Reading a nanobody interface swap by swap

The target is Zinc-binding protein, and the binder is a nanobody; residues are numbered sequentially along each chain.

Target sequence: MSTTEKPSGTPETALFVCFGGMSNVGTLTGLAGLEVMKQLGRQKACIFCLGGLPTQAPTVLKATEGAQHIITVDGCSINCARKLVEAAGFTPDRSLTLVTDCEIPKKSSFDFTEEDVQKVVRAILEALEEIEADKAAEAQTAP

Starting nanobody sequence: QVQLQESGGGLVQAGGSLRLSCAASGNTSSILATGWYRQAPGKEREFVAAITRSGYTRYADSVKGRFTISRDNAKNTVYLQMNSLKPEDTAVYYCASGGPDYWGQGTQVTVSS

Modelled complex:
């Protein structure tokens, strides 16, 4: 019997989103992060459990160690996701702060449009694209 | 899964031009960047150029100013415009994507003196 395919391994890119839904920009990190995960598939990019870093959850730490790349997405300049990733001993390949990088003003939880969601989705996708372009430029052999 | 197919190779005189195409099929929505690589006989495969889905580009120093990479998103196709070709550009050219995890079969470019 040779037809059953085994599950994929650790996602290539770990997305850590602040998802601080007290503000629109925090809400957008979660919504856009999820949309990226849906578009690319979880093996390519997956939202990881941010709370697993300060709690030192073994499964989160091990998965984060195994990910090839890390992107943090924070709504505001407090940069909680970035700070938590760095405090756990990891270095993000890219960090986004929506108020500055997407120029979305901070407002209440649901004060955003579908255009705002797509703007953040594009920003996350562009960060991933830059990571892949960097890898392409560094590759020296082919299979 | 993604499939890549190169085309546009051929024989050209030094100083001439060629345009290579890389057509993608399959799960093309997962493609974030596409690169061109080349391998001359007896040499290691080397990076030539890359373009992201949003249009950001990278070039090897040896081809800057002579080669231009571009994309047509509607056709899922990436192009490599090669101008001012030299005999040292003779190689099999491959397109690749996904880190790269996916490779085309290659197209021969031969530049005669």
């Amino acid at each position: 019997m040779s037809t059953t395919e085994k599950p994929s391994g650790t996602p290539e890119t770990a997305l850590f989103v602040c998802f601080g839904g007290m503000s629109n920009v925090g809400t957008l990190t979660g919504l856009a992060g999820l949309e990226v995960m849906k578009q690319l598939g979880r093996q390519k990019a997956c939202i990881f459990c941010l709370g697993g870093l300060p709690t030192q959850a073994p499964t989160v730490l091990k998965a984060t160690e195994g990910a090839q790349h890390i992107i943090t997405v924070d709504g505001c300049s407090i940069n909680c996701a970035r700070k938590l990733v760095e405090a756990a001993g990891f270095t993000p390949d890219r960090s986004l702060t929506l108020v500055t990088d997407c120029e979305i003003p901070k407002k209440s939880s649901f004060d955003f449009t579908e255009e705002d969601v797509q703007k953040v989705v594009r920003a996350i996708l562009e960060a991933l694209e830059e990571i892949e372009a960097d890898k392409a430029a560094e590759a020296q052999t082919a299979p | 899964q993604v499939q890549l197919q190169e085309s546009g190779g051929g024989l050209v005189q030094a100083g001439g031009s060629l345009r290579l195409s890389c057509a993608a099929s399959g799960n093309t929505s997962s493609i974030l960047a596409t690169g061109w690589y080349r391998q001359a006989p007896g040499k290691e495969r080397e990076f030539v150029a890359a373009i992201t889905r949003s249009g950001y580009t990278r070039y090897a120093d040896s081809v800057k100013g002579r080669f231009t990479i571009s994309r047509d998103n509607a056709k899922n196709t990436v192009y490599l415009q090669m101008n001012s070709l030299k005999p040292e550009d003779t190689a099999v050219y491959y397109c690749a994507s996904g880190g790269p995890d996916y490779w085309g079969q290659g197209t021969q470019v031969t530049v005669s003196s």

Every structure and every effect on binding described here is computed from a modelled interface, not measured in an experiment.

1. What happens when serine takes the place of Thr52 and leucine takes the place of Arg58, both in the second binding loop (CDR2)? In the starting design, which is the first baseline, Thr52 rests against the target's Glu129, while Arg58 contacts Asp134 and forms a salt bridge with it. The mutant shows a predicted loss, so the baseline stays as it is. Neither new side chain settles into a reliable modelled position. Leucine has no charge with which to keep the salt bridge, which probably hurts, but the pair cannot be separated here.

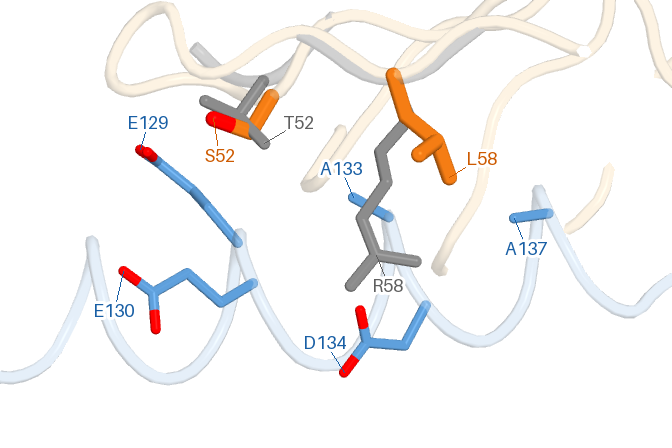
Serine in place of Thr52 and leucine in place of Arg58, laid onto the earlier design's pose, with the old side chains gray, the new ones orange and target residues including Glu129 and Asp134 blue. Only one of the repeated predictions is pictured each time, with dashes for its possible hydrogen bonds; the description keeps to bonds found in a majority of the models.

2. Can the interface take threonine in place of Leu32, in the first loop (CDR1), together with glycine in place of Ser54 in CDR2? Leu32 lies against the target's Leu40, Leu128, Glu129 and Glu132. Ser54 hydrogen-bonds to Glu129 through both its backbone and its side chain. Together the swaps bring a predicted loss, and the baseline is kept. The model places neither new residue dependably. The mutant gives up a greasy side chain at one position and a polar one at the other, a likely cause, though the share of each is unknown.

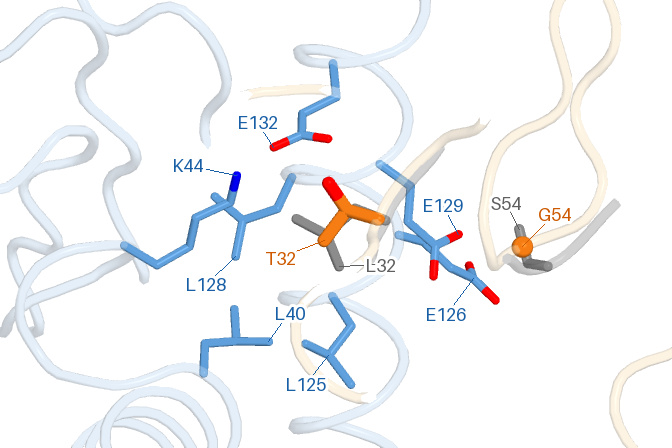
Threonine in place of Leu32 and glycine in place of Ser54, laid onto the earlier design's pose, near target residues including Leu40, Leu128 and Glu129.

3. What does isoleucine do in place of Ser30 in CDR1? The serine only grazes the target's Leu40 and Lys44. This time there is a predicted gain, and Ile30 enters the baseline. The new side chain packs against Leu40, although Trp103 of the binder loses its contact with the target's Pro143. A greasy residue probably suits Leu40 better than a small polar one.

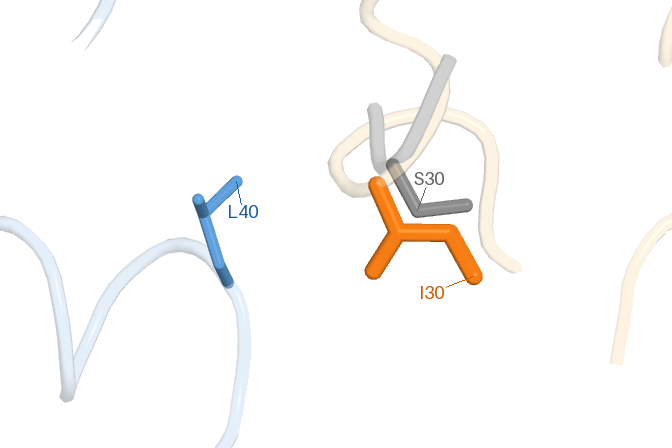
Isoleucine in place of Ser30, beside the target's Leu40.

4. How does the baseline respond to tyrosine in place of Ser29 in CDR1 and asparagine in place of Gly99 in the third loop (CDR3)? Ser29 has slight contact with the target's Gln39 and Leu40, and Gly99 has little more with Glu132 and Lys135. The double mutant earns a predicted gain, and both swaps carry forward. Tyr29 now packs on Leu40, while Asn99 hydrogen-bonds to Glu12, Gln68 and His69 and also packs on His69. Both positions gain side chains able to make contact, which may explain the result, but the credit cannot be divided.

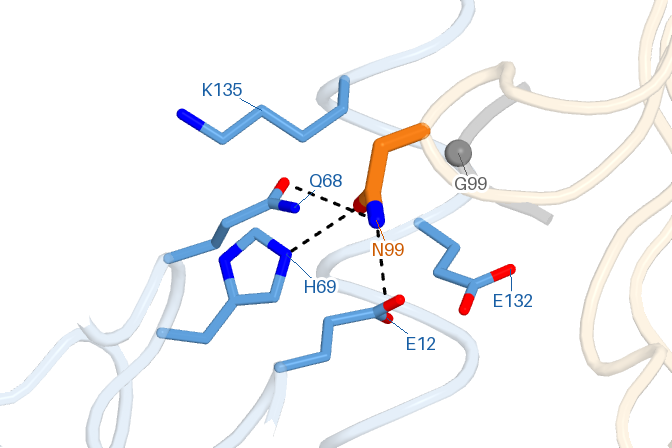
Asparagine in place of Gly99, near the target's Glu12, Gln68, His69, Glu132 and Lys135.

5. Would arginine work in place of Ile30? In the current baseline, this isoleucine rests against the target's Lys44. The swap costs a large predicted loss, and Ile30 stays. No trustworthy position emerges for the arginine. Its positive charge would sit in the neighborhood of Lys44, also positive, so repulsion is a plausible reason.

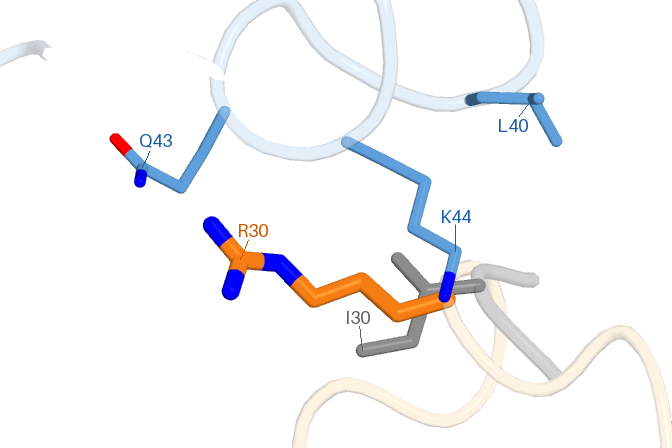
Arginine in place of Ile30, near the target's Leu40, Gln43 and Lys44.

6. Is packing alone enough at position 99, with leucine in place of Asn99? The asparagine hydrogen-bonds to the target's Glu12, Gln68 and His69, and packs on His69. A predicted loss follows, and the asparagine is retained. Leu99 does touch all three of those residues, but its side chain cannot hydrogen-bond to them. That missing polarity is the likely reason.

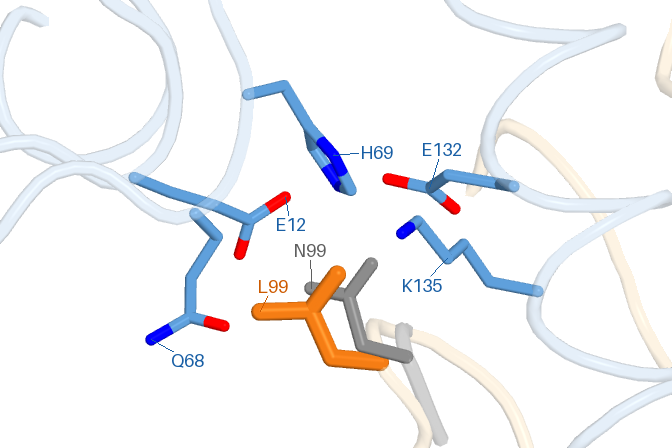
Leucine in place of Asn99, near the target's Glu12, Gln68, His69, Glu132 and Lys135.

7. What if CDR2 receives tryptophan in place of Arg53 and glutamate in place of Arg58? Arg53 packs on the target's Glu129, and Arg58 holds a salt bridge with Asp134. The outcome is a large predicted loss, leaving the baseline untouched. Neither replacement is placed with confidence. The mutant removes two positive charges facing acidic residues and adds a negative one, a probable source of trouble, though the two swaps are not tested apart.

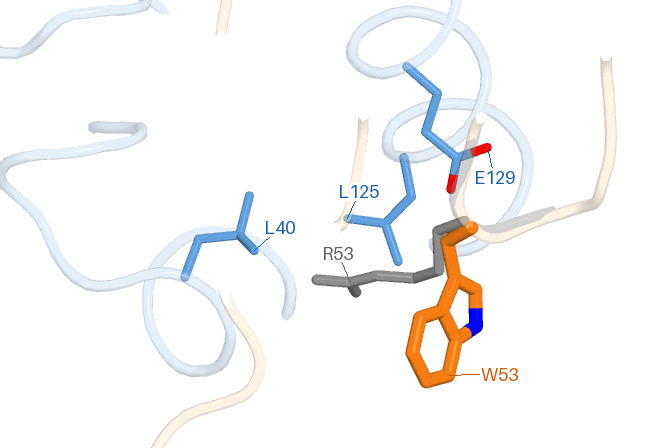
Tryptophan in place of Arg53, laid onto the earlier design's pose, near the target's Leu40, Leu125 and Glu129.

8. How does histidine in place of Arg53 fare alongside aspartate in place of Tyr56, also in CDR2? Arg53 again packs on the target's Glu129, whereas Tyr56 has no steady contact with the target in this baseline. The predicted loss is large, and both original residues remain. The modelled positions of His53 and Asp56 are unreliable. An added negative charge may be unwelcome near a target surface rich in acids, but the pairing hides which swap matters more.

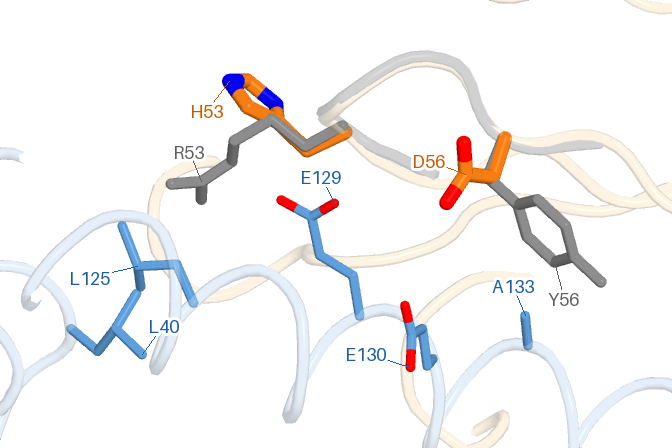
Histidine in place of Arg53 and aspartate in place of Tyr56, laid onto the earlier design's pose, near target residues including Glu129, Glu130 and Ala133.

9. Can two asparagines serve, one in place of Tyr29 and one in place of Gly98 in CDR3? Tyr29 packs on the target's Leu40, and Gly98 has only passing contact with Lys44 and Glu132. This mutant takes a large predicted loss, so neither swap is kept. Asn29 merely grazes Gln39 and Leu40, while Asn98 packs on Lys44 and Glu132. Elsewhere contacts even appear: Arg53 forms a salt bridge with Glu129, Arg58 packs on Ala137, and the backbone of Asn99 hydrogen-bonds to Glu132. The contacts therefore do not explain the size of the loss.

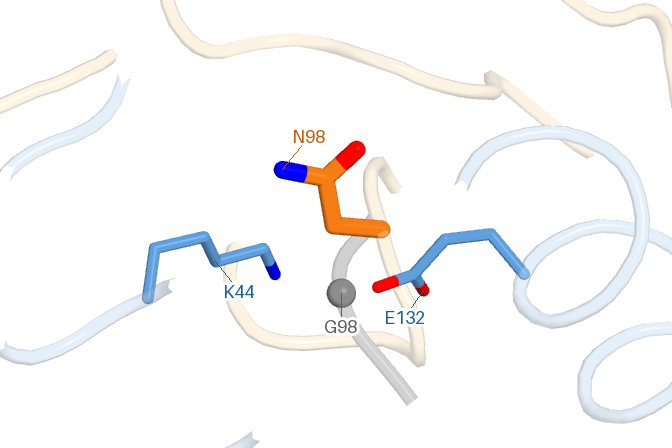
Asparagine in place of Gly98, near the target's Lys44 and Glu132.

10. And asparagine in place of Gly98 alone, with Tyr29 left intact? The glycine still has only its slight contact with the target's Lys44 and Glu132. Again the predicted loss is large, and Gly98 stays. So this swap is harmful by itself in the model, even though Asn98 packs on Glu132. Perhaps a side chain is simply too bulky here, but the contacts do not show why.

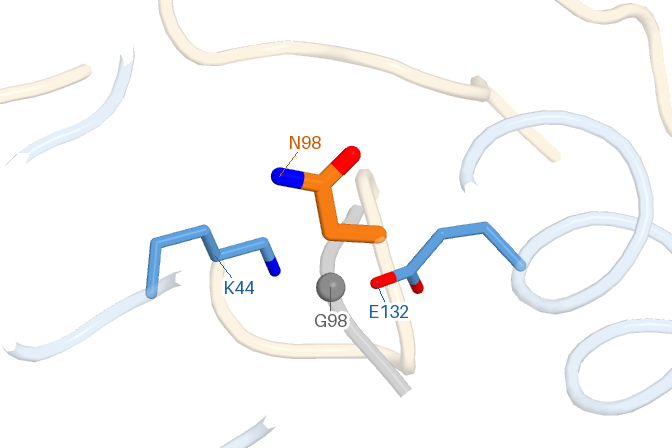
Asparagine in place of Gly98 as a single swap, near the target's Lys44 and Glu132.

11. Does asparagine in place of Ser54 preserve the link to the target's Glu129? The serine hydrogen-bonds to that residue through both backbone and side chain. The swap gives a predicted loss, and the baseline holds. Asn54 keeps the backbone hydrogen bond and packs on Glu129, but the side-chain hydrogen bond is gone. Its loss is a reasonable explanation, since asparagine is polar too but larger.

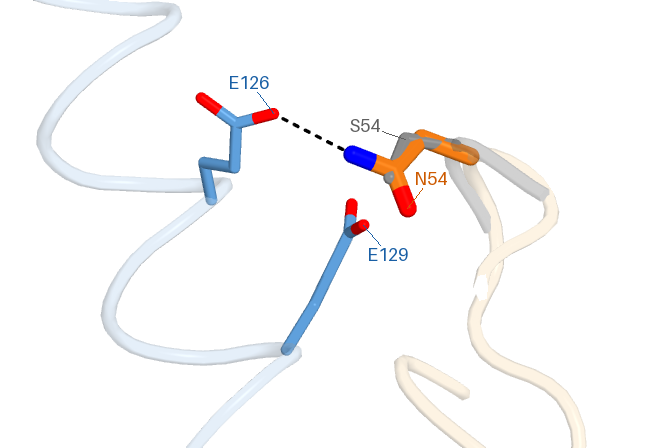
Asparagine in place of Ser54, near the target's Glu126 and Glu129.

12. What does aspartate do in place of Arg53, as a single swap? The arginine packs on the target's Glu129. The result is a large predicted loss, and Arg53 remains. Asp53 still packs on Glu129, but now two negative charges lie close together. Their repulsion is the likely reason.

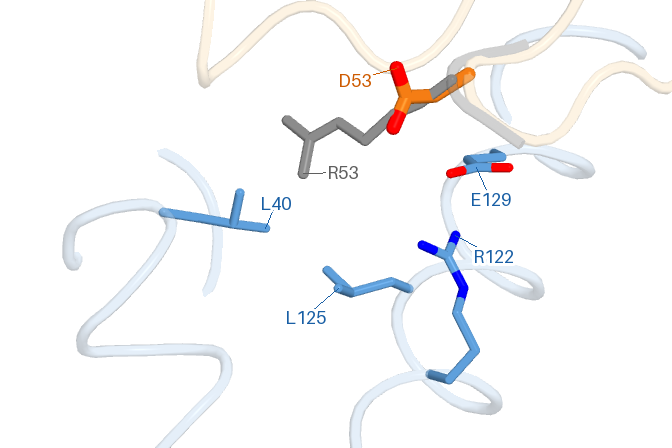
Aspartate in place of Arg53, near the target's Leu40, Arg122, Leu125 and Glu129.

13. What follows from valine in place of Ala33 in CDR1 and glutamine in place of Pro100 in CDR3? Ala33 packs on the target's Glu132, and Pro100 packs on Ala139. The pair yields a predicted gain, and both swaps join the baseline. Val33 reaches Glu129, Glu132 and Ala133, while Gln100 makes only light contact with Lys135, Ala136, Ala139 and Gln140. Around them, the backbone of Ile30 hydrogen-bonds to Lys44, Arg58 packs on Asp134 and Asn99 packs on Glu12; Leu32 loses contact with Glu129, and Asn99 loses its hydrogen bonds to Gln68 and His69. Valine's larger side chain may help, but its effect is not isolated from glutamine's.

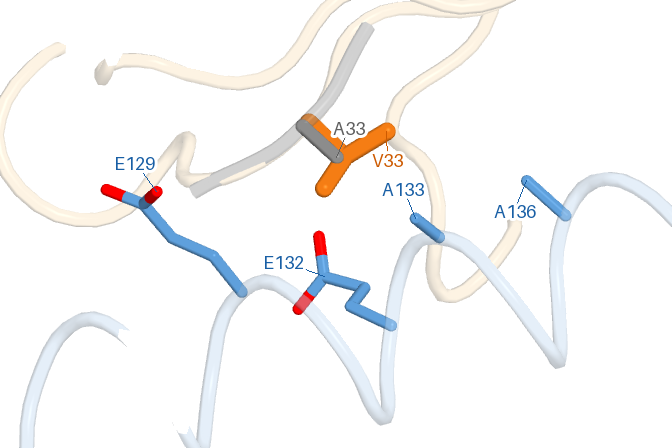
Valine in place of Ala33, near the target's Glu129, Glu132, Ala133 and Ala136.

14. How does serine in place of Thr52 behave when Arg58 is left alone? The threonine packs on the target's Glu129. Here the model returns a predicted gain, and Ser52 is carried forward. It packs on Glu129 and hydrogen-bonds to it as well. Tyr56 now packs on Glu130 and Ala133 and hydrogen-bonds to Asp134, although Arg58 loses its packing on Asp134 and the binder's Asp101 loses a salt bridge with the target's Lys6. The smaller serine may fit more easily beside Glu129. The same swap was part of the first mutant, so the loss there more likely came from Leu58, with the caution that the baseline has since changed.

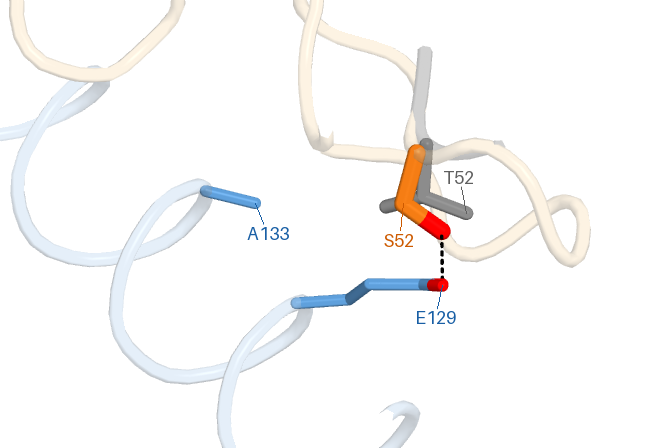
Serine in place of Thr52, near the target's Glu129 and Ala133.

15. Is there room for tyrosine in place of Val33 and histidine in place of Asn99? Val33 packs on the target's Glu129, Glu132 and Ala133. Asn99 packs on Glu12 and hydrogen-bonds to it, and its backbone hydrogen-bonds to Glu132. The double mutant suffers a large predicted loss, so the baseline keeps both residues. Neither new side chain finds a dependable position. Both are bulkier than the residues they replace, which may be the problem, but the swaps are not separated.

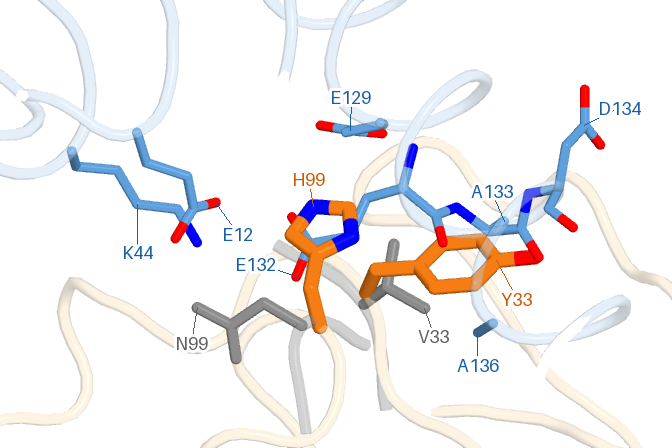
Tyrosine in place of Val33 and histidine in place of Asn99, laid onto the earlier design's pose, near target residues including Glu12, Glu129, Glu132 and Ala133.

The best design overall is the mutant from paragraph 14, with a large predicted gain over the starting nanobody. It carries Tyr29, Ile30, Val33, Ser52, Asn99 and Gln100.

Final nanobody sequence: QVQLQESGGGLVQAGGSLRLSCAASGNTYIILVTGWYRQAPGKEREFVAAISRSGYTRYADSVKGRFTISRDNAKNTVYLQMNSLKPEDTAVYYCASGNQDYWGQGTQVTVSS

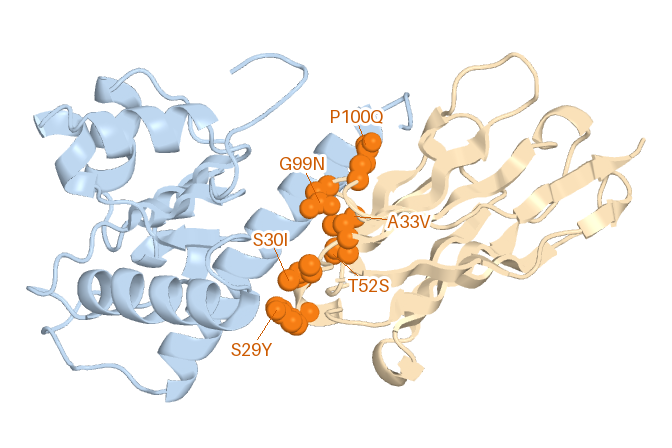
The whole final complex, with the target pale blue, the binder pale orange and the side chains that differ from the start shown as orange spheres.

What does this target want from a binder? The predictions favor a greasy patch in CDR1 facing the target's Leu40. Isoleucine at position 30 is the clearest case, ahead of both serine and arginine when swapped singly. Tyr29 and Leu32 also pack there, but their swaps were tested only in pairs. Val33 suits the neighboring surface, with the same doubt.

CDR2 meets acidic residues, so the predictions favor small polar or positively charged side chains there. Serine is preferred at 52 and 54, each supported by a single swap, and both hydrogen-bond to Glu129. Arg58 pairs with Asp134, though its replacements always came with another swap. Arginine at 53 is favored over aspartate, even though it makes no listed contact in the final model. Tyr56 contributes packing and a hydrogen bond to Asp134.

In CDR3, glycine is favored at 98 and asparagine over leucine at 99, where polarity seems to matter. The framework's Tyr37 and Phe47, never varied here, contact Ala136, and Phe47 also reaches Ala137. What to avoid, then, is added negative charge near Glu129, positive charge near Lys44 and a side chain at position 98. One untested weakness remains: the binder's Asp101 sits close to Glu12, which carries the same charge.